The problem at this site on the phenylacetic acid degradation protein PaaD, from the TACK group of archaea, is one of mixed chemistry. Its strands and adjoining loops put acidic, basic and hydrophobic side chains close together, so an antibody Fv that approaches one kind must also accommodate the others.

The target sequence is: MSGDGELKRLFDKFSQDPYCRLLGIRLLELKRGYSKVALRVTEDMLNFHGVAHGGLILSVADAAFAAASNSHNRVAIALNININYRRPVRAGEELVAEAFEESLGRTTALYRVVVRDSAGNVVAICEGLAYRRDEPVVS

The starting Fv is: VH: QVQLQQSDAELVKPGASVKISCKASGYTFILDSMHWAKQKPEQGLEWIGYITVKNGDAKYNEKFKGKATLTADKSSSTAYMQLNSLTSEDSAVYFCKRNSLQHWGQGTTLTVSS VL: DIQMTQSPASLSVSVGETVTITCRASENIDIRVAWYQQKQGKSPQLLVYAISRLADGVPSRFSGSGSGTQYSLKINSLQSEDFGSYYCQHHDYNYETFGGGTRLEIK

Co-folded model of the target and the binder:
Amino acid sequence: MSGDGELKRLFDKFSQDPYCRLLGIRLLELKRGYSKVALRVTEDMLNFHGVAHGGLILSVADAAFAAASNSHNRVAIALNININYRRPVRAGEELVAEAFEESLGRTTALYRVVVRDSAGNVVAICEGLAYRRDEPVVS
Amino acid sequence: QVQLQQSDAELVKPGASVKISCKASGYTFILDSMHWAKQKPEQGLEWIGYITVKNGDAKYNEKFKGKATLTADKSSSTAYMQLNSLTSEDSAVYFCKRNSLQHWGQGTTLTVSS
Amino acid sequence: DIQMTQSPASLSVSVGETVTITCRASENIDIRVAWYQQKQGKSPQLLVYAISRLADGVPSRFSGSGSGTQYSLKINSLQSEDFGSYYCQHHDYNYETFGGGTRLEIK
Repeated sequence: MSGDGELKRLFDKFSQDPYCRLLGIRLLELKRGYSKVALRVTEDMLNFHGVAHGGLILSVADAAFAAASNSHNRVAIALNININYRRPVRAGEELVAEAFEESLGRTTALYRVVVRDSAGNVVAICEGLAYRRDEPVVS
Repeated sequence: QVQLQQSDAELVKPGASVKISCKASGYTFILDSMHWAKQKPEQGLEWIGYITVKNGDAKYNEKFKGKATLTADKSSSTAYMQLNSLTSEDSAVYFCKRNSLQHWGQGTTLTVSS
Repeated sequence: DIQMTQSPASLSVSVGETVTITCRASENIDIRVAWYQQKQGKSPQLLVYAISRLADGVPSRFSGSGSGTQYSLKINSLQSEDFGSYYCQHHDYNYETFGGGTRLEIK
């Protein structure tokens, strides 16, 4: 099967992620070592200060990281996620996260994730470390 | 401060090629995308395409496929747009802009004249 | 591809007047609508994003609104520095479309 067919099956499988569906996180693009996802922030996603919860922003970054790290069709499991918040986000705004592969090793891989609002302002910067298994994500 | 500094105006003959540069500073260039737009006098703005800097992937408005080629040099934080087979229809001001809506280069005027 | 039809193409107004510029999208679009001001010889400057959110530093006399296929930029109590061209934009994640522009001139 061609690499394009495999990547399409990975895209479809990630698009059915139950947690992403629960939150409304949408996969926009998937390539080897790269992903783009989006989420509309709702009133139910705010913290007690009235801005998007840090956990929500982390969830969007994690979705991008998970998609990108599994894009080589080897099961990849998060070992560490670090996030730095740079700008608050209000309900009704849209978050877009892009994951970029920094390093791809045999057993581990490192990703940089940038989360932006719809104007392109940096909301958060994330670093994710994945452990790579030999089994495929899709057959 | 984010700055996008474009190369100087160009006057070229039909059939030539030109390469317009856009030097970026004040942000992490390799973790972003660079867009390009064309503005002819009194015809408004047209989006040309963008490049995802880290992986070099470019996407184009169908109208500009074959006309424009987008590249980036990570080490110099500079994005480039090459325009080929120039005609008078390519005479315009060309802008680079970040994926951010707020940051545009100053524009590069291209005049294609016989 | 989504097209943005902007009107009017030009408008002659006096300082202190209220101006409304409109854009119609060729189909229903989401929140990713922006407005720009462009002074002659300069690059576009962001005024409004996400339909109605003002960019940093933009005076409150500017406001954006709309839904579905209809979007507007309103300028209350026009100031002398507001002359120039205005553009709407729909920005998809992988594609951008600009309206044809509106030239705002002193009457």

Numbering runs sequentially along each chain, with no antibody scheme applied. All the complexes are models, and the binding outcomes are predicted from them rather than measured.

The first trial is R to Q at heavy position 98, in CDR-H3, where the arginine lies near the like charge of target R116. In comparison to the running best, here the starting design, the mutant shows essentially no change in predicted affinity. The glutamine makes no lasting contact, and the apparent repulsion probably costs little. The arginine stays.

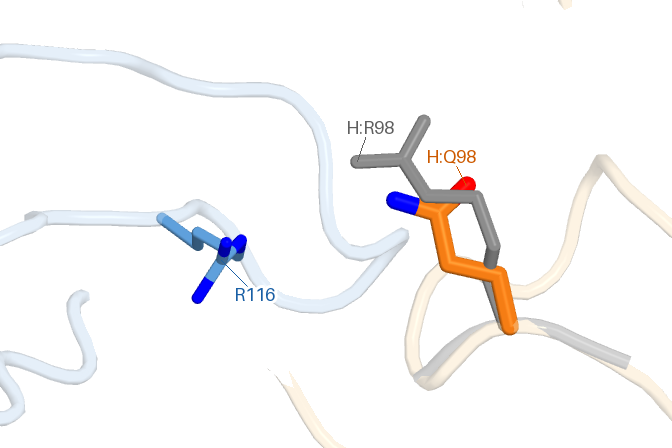
R to Q at heavy position 98 beside target R116, with the old side chain gray, the new one orange and target residues blue, as in every close-up. Dashes in these pictures mark polar contacts in a single prediction; the text counts only contacts that most of the models share.

Next is R to L at light position 53, in CDR-L2. This arginine forms a salt bridge with target E93, hydrogen-bonds to the A91 backbone, and lies against both E93 and the similarly charged R90. The mutant should bind far less avidly than the running best, according to the prediction. It has no reliable modeled pose, but a likely cause is that leucine can supply neither polar interaction.

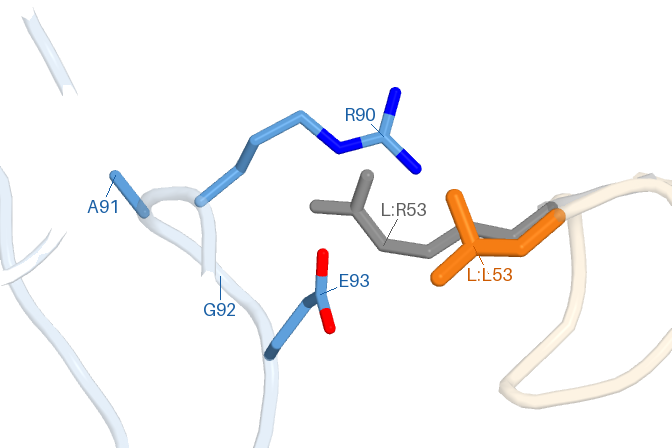
R to L at light position 53, laid onto the earlier design's pose, with target R90, A91, G92 and E93.

Y to V at heavy position 50 replaces a CDR-H2 tyrosine that only grazes target E29 and K36. Predicted affinity increases, and this becomes the running best. Valine has no persistent contact with the target, so the contacts do not explain the gain. Perhaps removing the ring lets neighboring residues settle better.

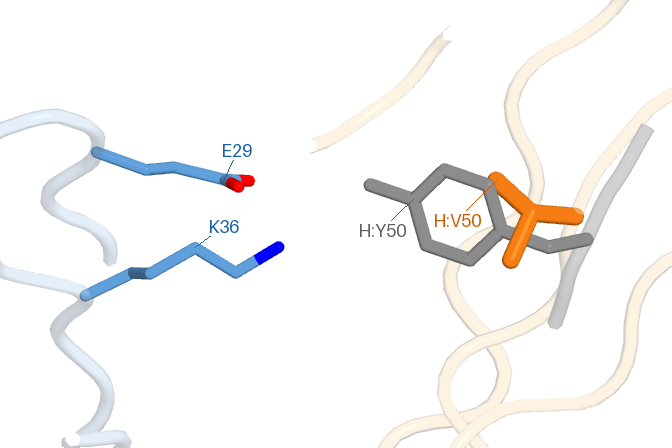
Y to V at heavy position 50, with target E29 and K36.

R to N at light position 53 again replaces the arginine that engages target E93 and the A91 backbone. Binding appears diminished in the model, and the mutation is dropped. Asparagine hydrogen-bonds to E93 but gives up the salt bridge and the backbone bond, while some heavy-chain contacts shift. Taken with the leucine result, this suggests that polarity helps but that arginine's reach and charge matter too.

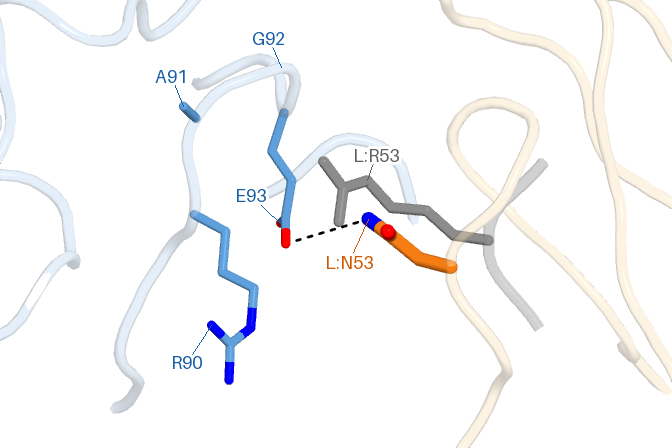
R to N at light position 53, with target R90, A91, G92 and E93.

L to V at heavy position 31 shortens a CDR-H1 side chain that rests on target F100, R112 and V114, while its backbone hydrogen-bonds to R116. Against the running best, the variant loses on predicted affinity. Valine keeps the other contacts but no longer reaches R112, and light Y93 loses its backbone bond to target K36. Leucine probably fills this patch better, and it stays.

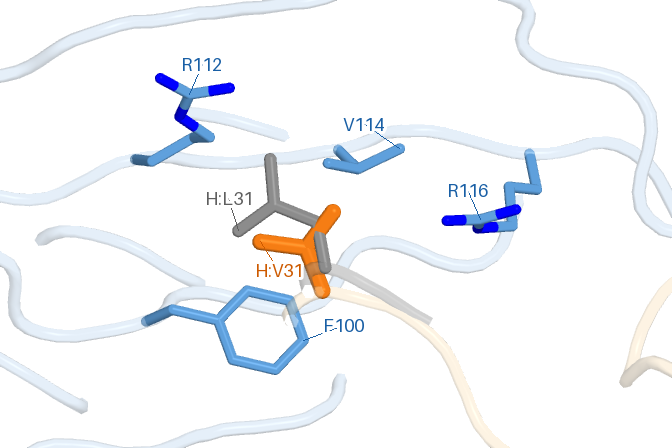
L to V at heavy position 31, with target F100, R112, V114 and R116.

L to D at heavy position 101 alters a CDR-H3 residue that sits against target A119 and shares a backbone hydrogen bond with it. The mutant shows a large loss of predicted affinity, and no dependable pose emerges. Presumably a carboxylate pays heavily for shedding water against an alanine that offers no countercharge.

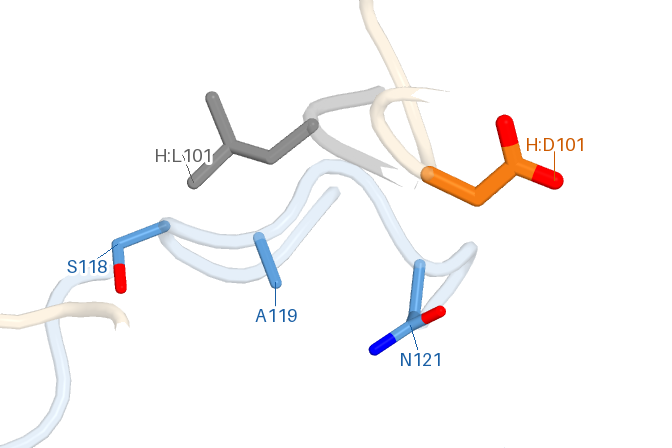
L to D at heavy position 101, laid onto the earlier design's pose, with target S118, A119 and N121.

D to E at heavy position 32 lengthens the CDR-H1 acid that pairs with target R116. The mutant is expected to bind less avidly than the running best. Glutamate keeps the salt bridge and adds packing against R116, so the contacts alone do not account for the loss. The shorter aspartate may hold the charge in place with less strain.

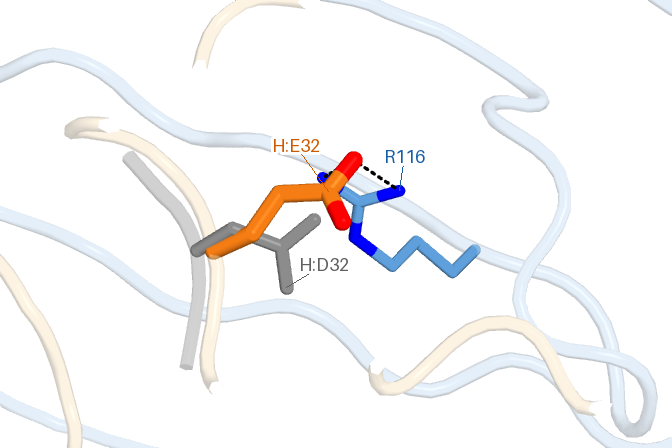
D to E at heavy position 32, with target R116.

K to W at heavy position 59 replaces a CDR-H2 lysine that forms a salt bridge with target E29 and lies near K31. Predicted affinity decreases sharply, and the model cannot place the binder with confidence. The lost charge, the bulk of the indole, or both could be responsible.

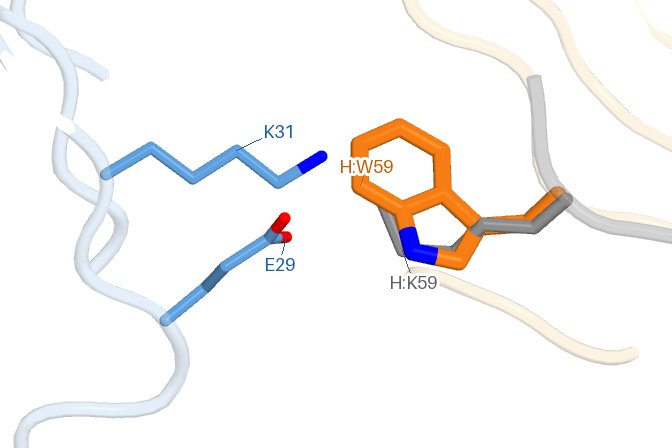
K to W at heavy position 59, laid onto the earlier design's pose, with target E29 and K31.

S to D at heavy position 100 changes a CDR-H3 serine lying against target G120. Modeled binding appears unaffected, and the serine stays. Aspartate keeps that contact, although neighboring heavy L101 loses its backbone bond to target A119. An acid seems tolerable here, unlike one residue along, perhaps because it can remain hydrated.

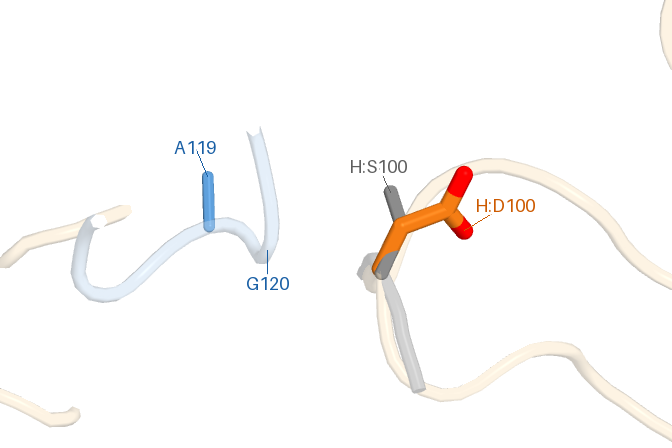
S to D at heavy position 100, with target A119 and G120.

L to M at heavy position 101 returns to the leucine on target A119. Against the running best, the variant ties on predicted affinity and is not adopted. Methionine preserves both the packing and the backbone bond. Set beside the aspartate result, this suggests that nonpolar character matters more than exact shape.

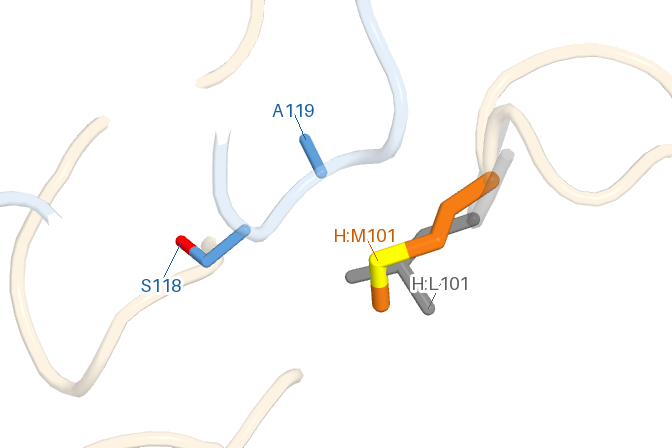
L to M at heavy position 101, with target S118 and A119.

K to Y at heavy position 54 replaces a CDR-H2 lysine that leans on target F100. The mutant shows about the same predicted affinity as the running best, which stands. Tyrosine contacts target Y34 and F100 and hydrogen-bonds to the E101 backbone, and heavy T52 also meets Y34. These gains may be offset elsewhere: heavy D57 loses its salt bridge to target K31, and light Y93 its backbone bond to K36.

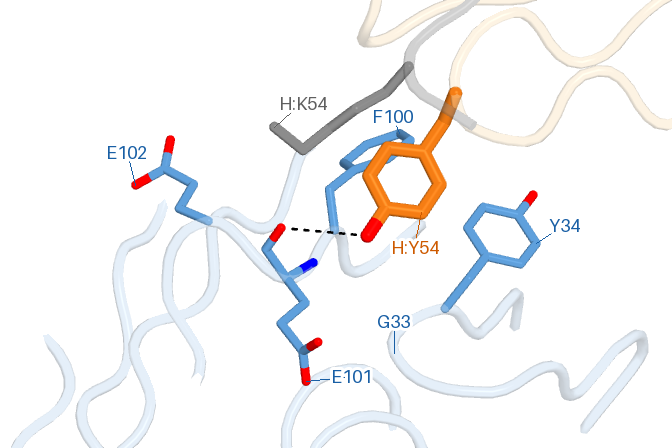
K to Y at heavy position 54, with target G33, Y34, F100, E101 and E102.

K to F at heavy position 54 replaces that same lysine on target F100. This mutant is predicted to bind more avidly and becomes the running best. The ring nestles against target Y34, F100 and E101, and the changes elsewhere match those seen with tyrosine. Since the two differ only by a hydroxyl, the likely reading is that aromatic packing helps, while accommodating the hydroxyl costs more than its hydrogen bond repays.

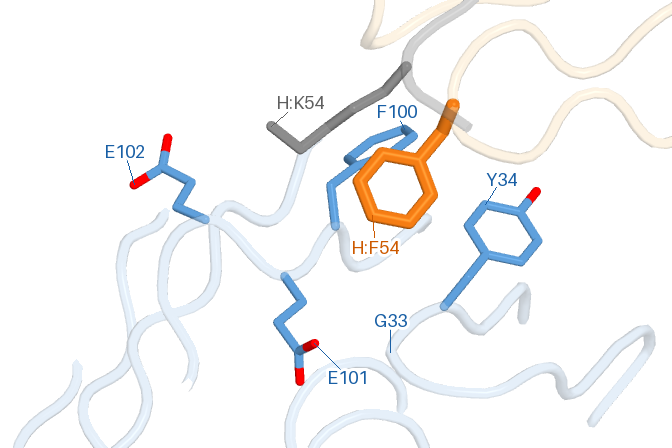
K to F at heavy position 54, with target G33, Y34, F100, E101 and E102.

Y to H at light position 93 alters a CDR-L3 tyrosine that hydrogen-bonds to target R26 and E94 and covers L28, A38, E94 and V96. Predicted affinity decreases, so the tyrosine stays. Histidine retains only the L28 contact and the bond to E94. The smaller ring probably leaves the patch underfilled, and a new bond from heavy S100 to the target A119 backbone does not appear to compensate.

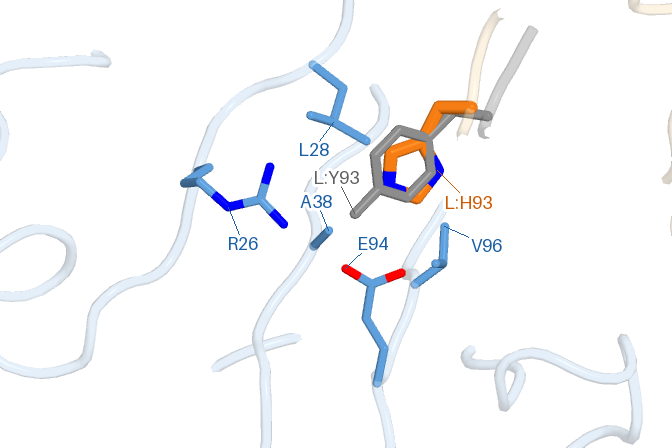
Y to H at light position 93, with target R26, L28, A38, E94 and V96.

I to T at light position 31 changes a CDR-L1 isoleucine resting on target R40. Binding appears unaffected in the model, and the running best stands. Threonine trades that packing for a hydrogen bond to the target G92 backbone, apparently an even exchange.

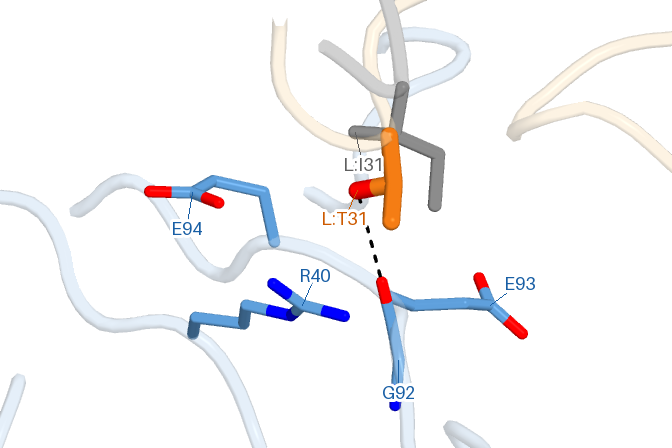
I to T at light position 31, with target R40, G92, E93 and E94.

I to V at heavy position 30 trims a CDR-H1 residue that only brushes target F100. The variant ties on predicted affinity and is not kept. Valine is just as peripheral, which probably explains the result. Light I31 gains contact with target E93 and light R53 a bond to the A91 backbone, without evident benefit.

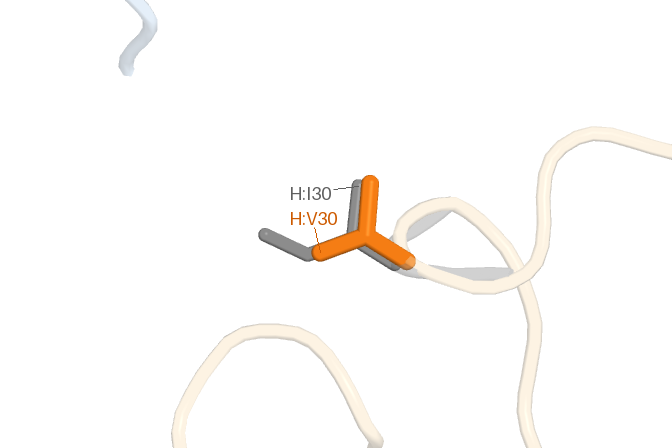
I to V at heavy position 30, with no target residue close enough to be drawn.

The best design overall carries Y to V at heavy position 50 and K to F at heavy position 54. Its interface is modeled with confidence, and it is predicted to bind far better than the starting Fv.

Its sequence is: VH: QVQLQQSDAELVKPGASVKISCKASGYTFILDSMHWAKQKPEQGLEWIGVITVFNGDAKYNEKFKGKATLTADKSSSTAYMQLNSLTSEDSAVYFCKRNSLQHWGQGTTLTVSS VL: DIQMTQSPASLSVSVGETVTITCRASENIDIRVAWYQQKQGKSPQLLVYAISRLADGVPSRFSGSGSGTQYSLKINSLQSEDFGSYYCQHHDYNYETFGGGTRLEIK

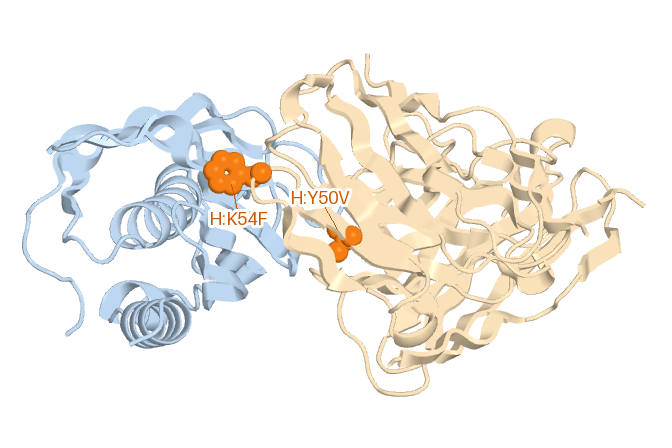
The final complex, with the target pale blue, the binder pale orange and the side chains that differ from the start as orange spheres.

For this target, the predictions favor well-fitted nonpolar contacts among specific charge pairs. The packing comes from phenylalanine at heavy 54 against target Y34 and F100, leucine at heavy 31 reaching F100 and R112, leucine or methionine at heavy 101 on A119, and tyrosine at light 93 spanning L28, A38 and V96 while bonding to R26 and E94. The favored charges are arginine at light 53 for target E93, lysine at heavy 59 for E29, and aspartate at heavy 32 for R116. Light R32 and D56 also pair with target E94 and R87, though neither is tested. Valine is preferred to tyrosine at heavy 50, while heavy 30, 98 and 100 and light 31 tolerate the substitutions tried.

The predictions argue against neutralizing light 53, putting tryptophan at heavy 59 or an acid at heavy 101, shrinking heavy 31 or light 93, and lengthening the acid at heavy 32.